The target was a DUF5318 domain-containing protein from Actinomycetota, and the binder was a nanobody (VHH). The modelled site combined aromatic and aliphatic side chains on the target's strands with charged and polar ones on its helices and loops.

Target sequence: MSGDFSRSGNTSELASIDYLLAKKSLLREYKAGQIAKHELCDAHPDLIRAAKSIGMPSGELCEVCGSGDIVHVSYAFGPKLPSHGRCISGSDELARLRATVSQFTCYVVEVCPECHWNHLVRQF

Starting nanobody: QVQLVESGGGLVQTGGSLRLSCAASGRYSFQFIMGWFRQAPGKEREFVSSIGHDPTSTFYANSVKGRFTISRDNAKNTVYLQMNSLKAEDTAVYYCAARRLGGFFDPDYDYYSYWGQGTQVTVSS

Predicted structure:
Amino acid sequence: MSGDFSRSGNTSELASIDYLLAKKSLLREYKAGQIAKHELCDAHPDLIRAAKSIGMPSGELCEVCGSGDIVHVSYAFGPKLPSHGRCISGSDELARLRATVSQFTCYVVEVCPECHWNHLVRQF
Amino acid sequence: QVQLVESGGGLVQTGGSLRLSCAASGRYSFQFIMGWFRQAPGKEREFVSSIGHDPTSTFYANSVKGRFTISRDNAKNTVYLQMNSLKAEDTAVYYCAARRLGGFFDPDYDYYSYWGQGTQVTVSS
Repeated sequence: MSGDFSRSGNTSELASIDYLLAKKSLLREYKAGQIAKHELCDAHPDLIRAAKSIGMPSGELCEVCGSGDIVHVSYAFGPKLPSHGRCISGSDELARLRATVSQFTCYVVEVCPECHWNHLVRQF
Repeated sequence: QVQLVESGGGLVQTGGSLRLSCAASGRYSFQFIMGWFRQAPGKEREFVSSIGHDPTSTFYANSVKGRFTISRDNAKNTVYLQMNSLKAEDTAVYYCAARRLGGFFDPDYDYYSYWGQGTQVTVSS
């Protein structure tokens, strides 16, 4: 069984999943013509709205469209959180969440606000 | 494109069990939140259960909590719904669905972009 549960407090950095290799493999197939752009650029409108309003700059350009600036958007899920996730608006909110909620999993998604590429970056 | 194919439906007596399977095609299907919905004749499609990429990130409709269990095998790109203690009101066409992560907490139906064709579950007395 794969996957890590988020933990509160100082133990949360012990468990995480990184999606960089999966992302690189997917992009390689796209560049080889094996996957269509519309299959990758399918971010939900609410995710795009979050990316534009509270997205954290990554410093990288989108590898699909070549022009968009990639941002990160984070969502927390857990038993005491909304069932469809809580969008995290910054490191201060994440710190407060870690201090007040005993268990959650945080998903970090990279998003291109221009072409709507989206992919998991990590979870913790 | 993602294609979803359900299987495992059938006829079962009240109190019985069935296990539904949903095979997903596509390499990046592991990134989808997968869900099960059902639609009884003359009724609107309703949420049953969902599972994130992390197999422990599961959610259930109140009407099925404790009786249904969702699971996934990412190596096989397959999602399962174990249905126990079945009741007549569980009779419906069950649909597998997939969505991307995101959204500001709008719960439903319009978040799922990919759908299977459905499998019939009939619970008789």

On the target, the strands supplied Tyr75, Phe77, Tyr107, Val109 and Leu120, accompanied by acidic Asp42 and Asp46 and by helical Tyr19, Ala22 and Leu26. Numbering ran sequentially along each chain, without an antibody scheme. All structures and mutation effects were inferred from a model's predictions, not measured. Each mutant was built on and compared with the best design so far, called the template. The starting nanobody could not be placed reliably on the target.

The first mutant combined Pro55Gly, Arg100Lys and Phe104Glu, and it ranked higher, becoming the template. In CDR3, Lys100 formed a salt bridge with target Asp42 and a hydrogen bond to target Asn118, both suitable partners for an ammonium group. Glu104 only grazed target Asp46 and His84, while Gly55 in CDR2 had no lasting contact. The gain could not be assigned to any one mutation.

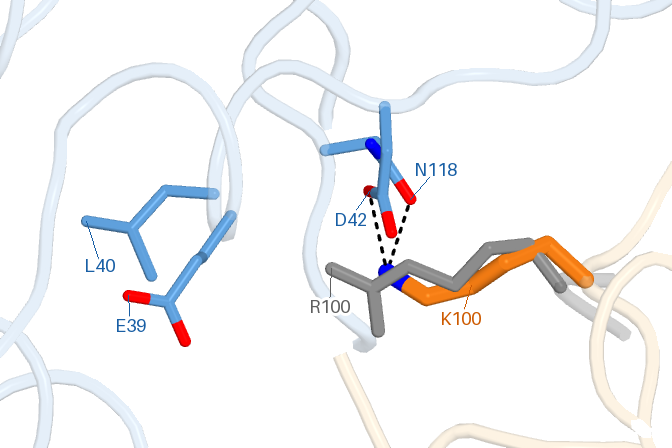
Arg100Lys is shown with the old side chain gray, the new one orange, and target Glu39, Leu40, Asp42 and Asn118 blue. The close-ups each come from a single predicted structure, whose polar contacts are dashed; the text follows the consensus of the predictions, so the two can differ.

Gly102Phe in CDR3 decreased predicted affinity and was dropped. The glycine had lightly touched target His44, Asp46, Leu47 and Tyr75, whereas the mutant had no dependable binding mode. The loop may have needed glycine's small size or backbone freedom.

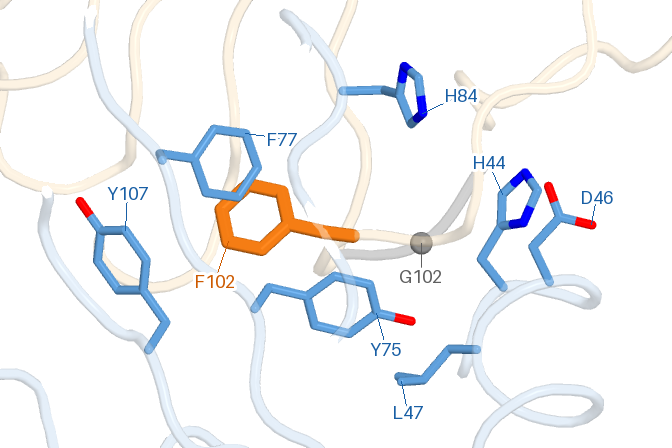
Gly102Phe is shown among target residues including His44, Asp46, Leu47 and Tyr75.

Ser57Val in CDR2 had a positive predicted effect and was kept. Serine had rested against target Phe77, and valine retained that contact while reaching target Thr105. A branched nonpolar group probably suited the aromatic ring better than a hydroxyl did, although binder Gln31 lost its packing against target His119.

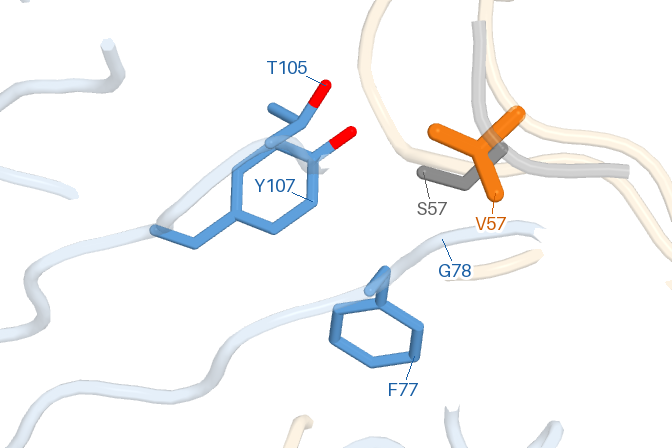
Ser57Val is shown beside target Phe77, Gly78, Thr105 and Tyr107.

With Arg99Asn in CDR3, the nanobody was far less likely to bind, by the model, so arginine stayed. Arg99 had only brushed target His44 and His84, yet the mutant could not be positioned with confidence. Such faint contacts did not explain the loss; a role in shaping the loop was one possibility.

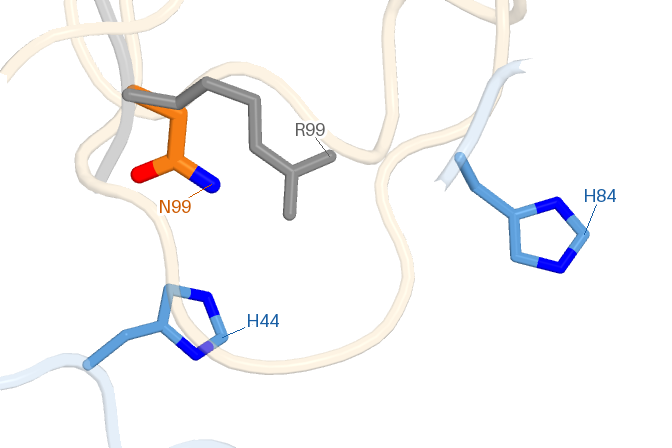
Arg99Asn is shown with target His44 and His84.

Gly52Thr in CDR2 increased predicted affinity and entered the template. Where glycine had scarcely reached target Tyr107, threonine packed against target Phe77 and Tyr107 and hydrogen-bonded to the latter. Its methyl and hydroxyl groups seemed well matched to these rings, one of which had a polar tip. Binder Gln31, Asp54 and Val57 also gained packing with target His119, Tyr107 and Gly78, respectively.

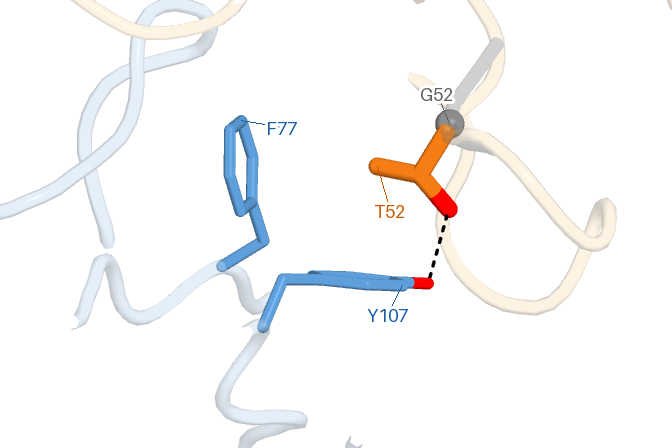
Gly52Thr is shown next to target Phe77 and Tyr107.

Ile33Phe in CDR1, with Tyr111Val and Tyr114Ser in CDR3, left predicted affinity about unchanged, and the template stood. Phe33 extended isoleucine's contact with target Phe77 to Tyr107, while the two tyrosines' faint contacts with target His44 and Asp42 disappeared. Hydrogen bonds appeared from binder His53 to target Tyr19 and from binder Arg99 to the target His84 backbone, but binder Gly103 lost its bond to target Asp46. Gains and losses may have cancelled.

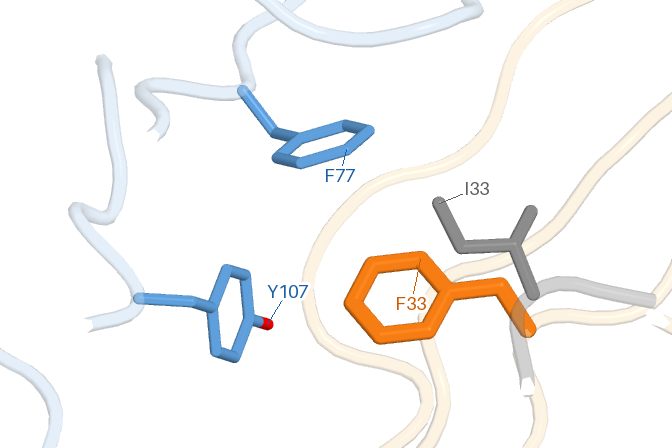
Ile33Phe is shown with target Phe77 and Tyr107.

The mutant carrying Thr52Met, Lys100Asn and Asp108Tyr ranked far lower and was discarded. Met52 still lay against target Phe77 and Tyr107, but without threonine's hydrogen bond. Neutral Asn100 hydrogen-bonded to target Asp42, giving up the salt bridge and the bond to target Asn118. CDR3 position 108 made no stable contact either way. Either loss of polar bonding could have mattered, and this mutant did not separate them.

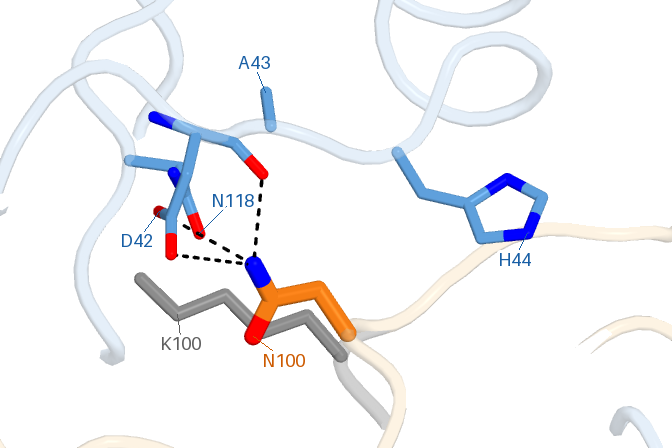
Lys100Asn is shown near target Asp42, Ala43, His44 and Asn118.

Gln31Glu in CDR1 made binding more likely, by the model, and was carried forward. Glutamine had packed against target His119, whereas glutamate merely skimmed His119 and Leu26, and binder Phe30 also left His119. The benefit may have been indirect, since binder Gln1, Arg27 and Tyr28 settled against target Glu39, Leu26 and Ala22, respectively.

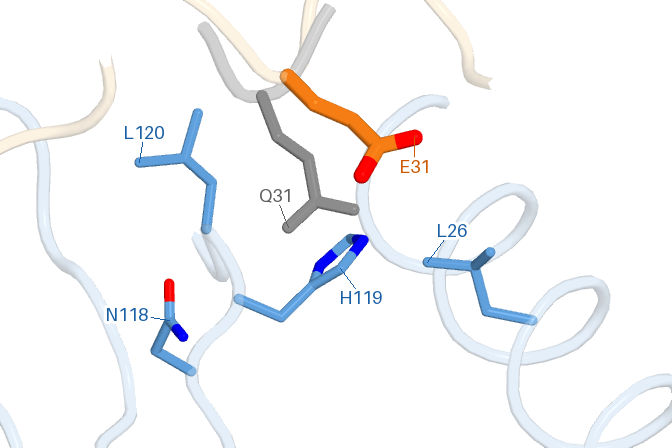
Gln31Glu is shown with target Leu26, Asn118, His119 and Leu120.

Thr52Met alone sharply decreased predicted affinity, so threonine remained. Packing with target Phe77 and Tyr107 persisted, but the hydrogen bond to Tyr107 vanished, and binder Asp54 and Val57 no longer leaned on target Tyr107 and Gly78. This suggested that position 52 needed a compact hydrogen-bonding side chain, and that the longer methionine disturbed its CDR2 neighbours.

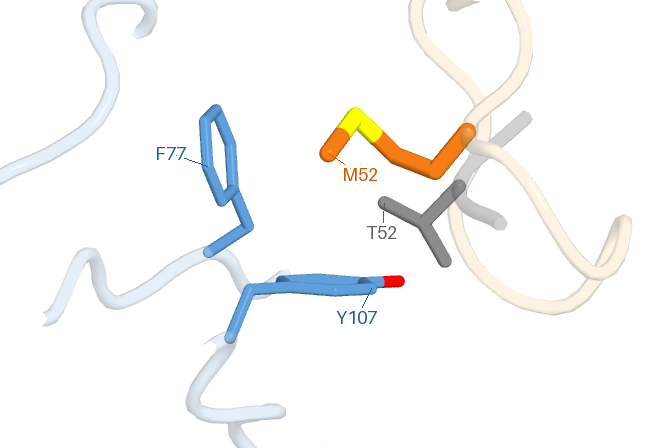
Thr52Met is shown beside target Phe77 and Tyr107.

For Arg27Tyr and Phe30Leu in CDR1 plus Asp106Asn in CDR3, the predicted effect was strongly negative, and none was kept. Tyr27 met target Leu26 as arginine had. Leu30 held target Tyr19 but lost Ala22, and Asn106 gave up a marginal contact with target Asp46. Binder Glu31 gained packing against target His119. These modest shifts did not account for so large a drop.

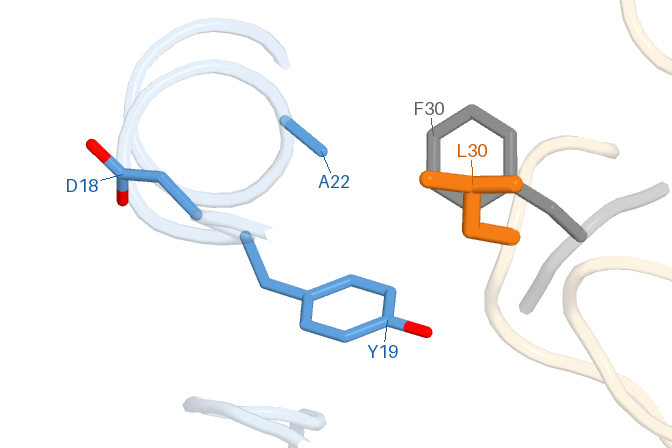
Phe30Leu is shown with target Asp18, Tyr19 and Ala22.

Leu101Ile in CDR3 ranked far below the template and was rejected. Isoleucine kept leucine's contacts with target Tyr75, Phe77 and Val109 and added Tyr107, so local packing offered no explanation. Elsewhere, binder Gln1 and Tyr28 left target Glu39 and Ala22, and binder Glu104 lost a hydrogen bond to the target Cys87 backbone. With new contacts also appearing at target Tyr19 and Ile35, the whole nanobody may have shifted unfavorably.

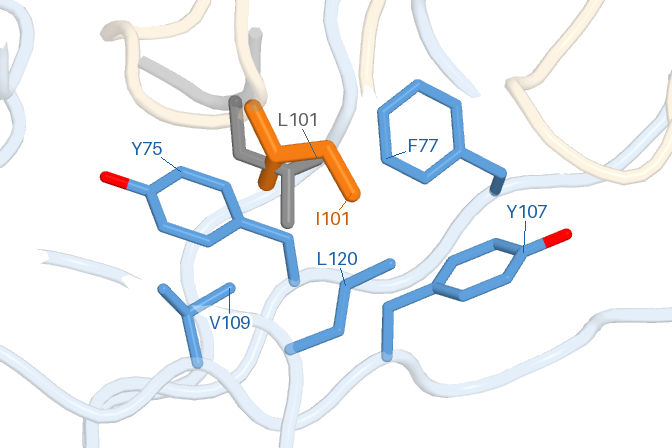
Leu101Ile is shown among target Tyr75, Phe77, Tyr107, Val109 and Leu120.

Phe30Val, His53Pro and Phe105Ser, one in each CDR, together increased predicted affinity and gave the next template. Val30 stayed on target Tyr19 while exchanging Ala22 for Asp18. Pro53 added target Tyr19 to histidine's contacts with Tyr107 and Leu120. Ser105 only grazed target His84, losing phenylalanine's packing and backbone hydrogen bond with target Asp46. Binder Glu31 now lay against target His119 and Leu120 and bonded to the Leu120 backbone, although binder Leu101 left target Tyr75. Smaller side chains may have let CDR1 and CDR2 sit more snugly, but no mutation was tested alone.

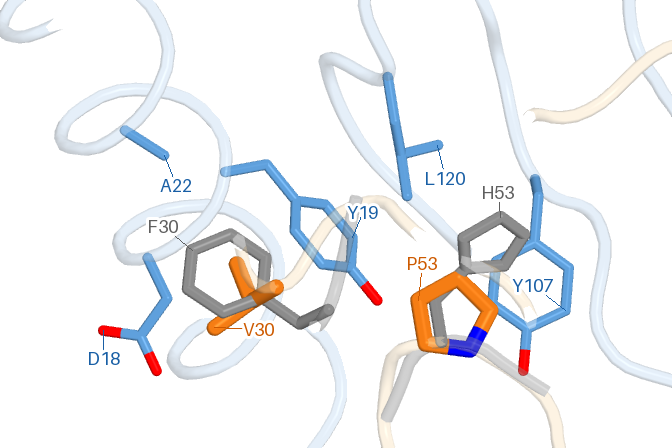
Phe30Val and His53Pro are shown with target Asp18, Tyr19, Ala22, Tyr107 and Leu120.

Asp106Val in CDR3 had an essentially neutral predicted effect and was not adopted. Aspartate had just reached target Ser83 and His84, and valine made no persistent contact, consistent with a peripheral position.

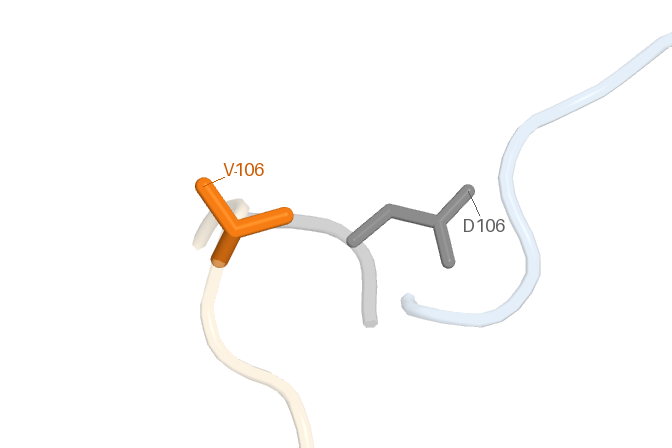
Asp106Val is shown with the old binder laid onto the new pose and no target residue near enough to draw.

Combining Thr52Met, Gly102Phe and Pro107Glu made binding much less likely, by the model, and the template was retained. Met52 again lacked the hydrogen bond to target Tyr107. In CDR3, Phe102 pressed against target His44 and Leu47, where glycine had skimmed Leu47 and Tyr75, and binder Glu107 newly brushed target Ser83. Binder Ile33 lost target Phe77, and binder Asp54 lost both packing and hydrogen bonding with target Tyr107. Thr52Met and Gly102Phe had each ranked lower alone, making them plausible causes.

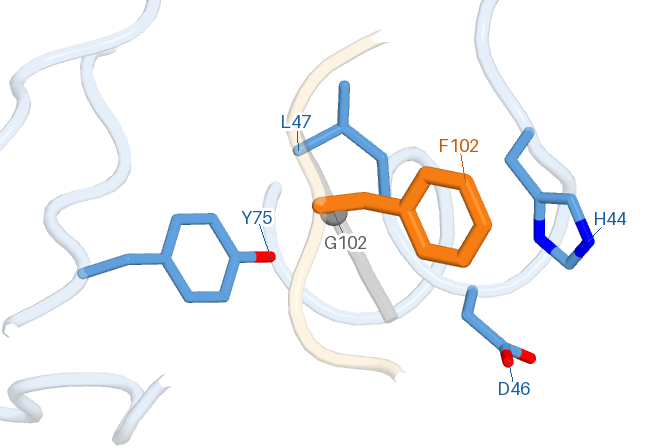
Gly102Phe is shown beside target His44, Asp46, Leu47 and Tyr75.

Leu101Ile, repeated on the current template, ranked about level with it, and leucine stayed. Both isomers contacted target Phe77, Tyr107, Val109 and Leu120, with isoleucine adding Tyr75. Binder Glu104 moved off target Asp46, losing packing but also a like-charge approach. The contrast with the earlier result suggested that tolerance of isoleucine's branching depended on the surrounding sequence.

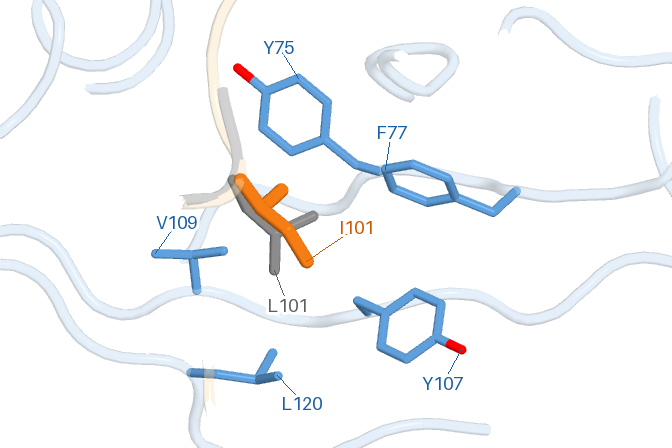
Leu101Ile is shown with target Tyr75, Phe77, Tyr107, Val109 and Leu120.

The best design carried Phe30Val, Gln31Glu, Gly52Thr, His53Pro, Pro55Gly, Ser57Val, Arg100Lys, Phe104Glu and Phe105Ser. It ranked far higher than the start and had a confidently predicted interface.

Final nanobody: QVQLVESGGGLVQTGGSLRLSCAASGRYSVEFIMGWFRQAPGKEREFVSSITPDGTVTFYANSVKGRFTISRDNAKNTVYLQMNSLKAEDTAVYYCAARKLGGESDPDYDYYSYWGQGTQVTVSS

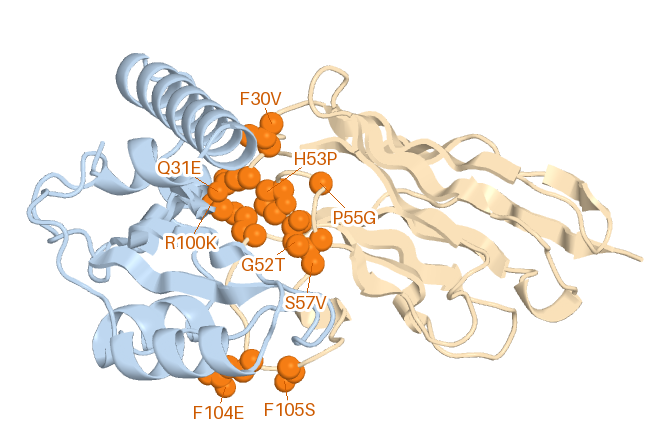
The final complex is shown with the target pale blue, the binder pale orange, and side chains differing from the start as orange spheres.

Overall, the predictions favored nonpolar cover for target Phe77, Tyr107 and their neighbours, supplied by binder Ile33, Pro53, Val57, Phe59 and Leu101. At binder position 52 they favored a small hydroxyl-bearing side chain that bonded to target Tyr107, with binder Asp54 also bonding to target Tyr107 and Gln123. In CDR1, Arg27 covered target Leu26 and Ile35, compact Val30 met target Asp18 and Tyr19, and acidic Glu31 reached the target Leu120 backbone. In CDR3, the favored design paired opposite charges, Lys100 with target Asp42 and Glu104 with target Arg49, though Glu104 also sat near target Asp46. Binder Tyr111 contacted target His44 and Asp46, but had been replaceable within an earlier combination.

The predictions argued against Met52, Asn99 and Phe102 in the binder, and against the combinations containing Asn100 or Tyr27 with Leu30. Ile101 was at best neutral, and a nonpolar side chain at binder position 106 brought no predicted benefit.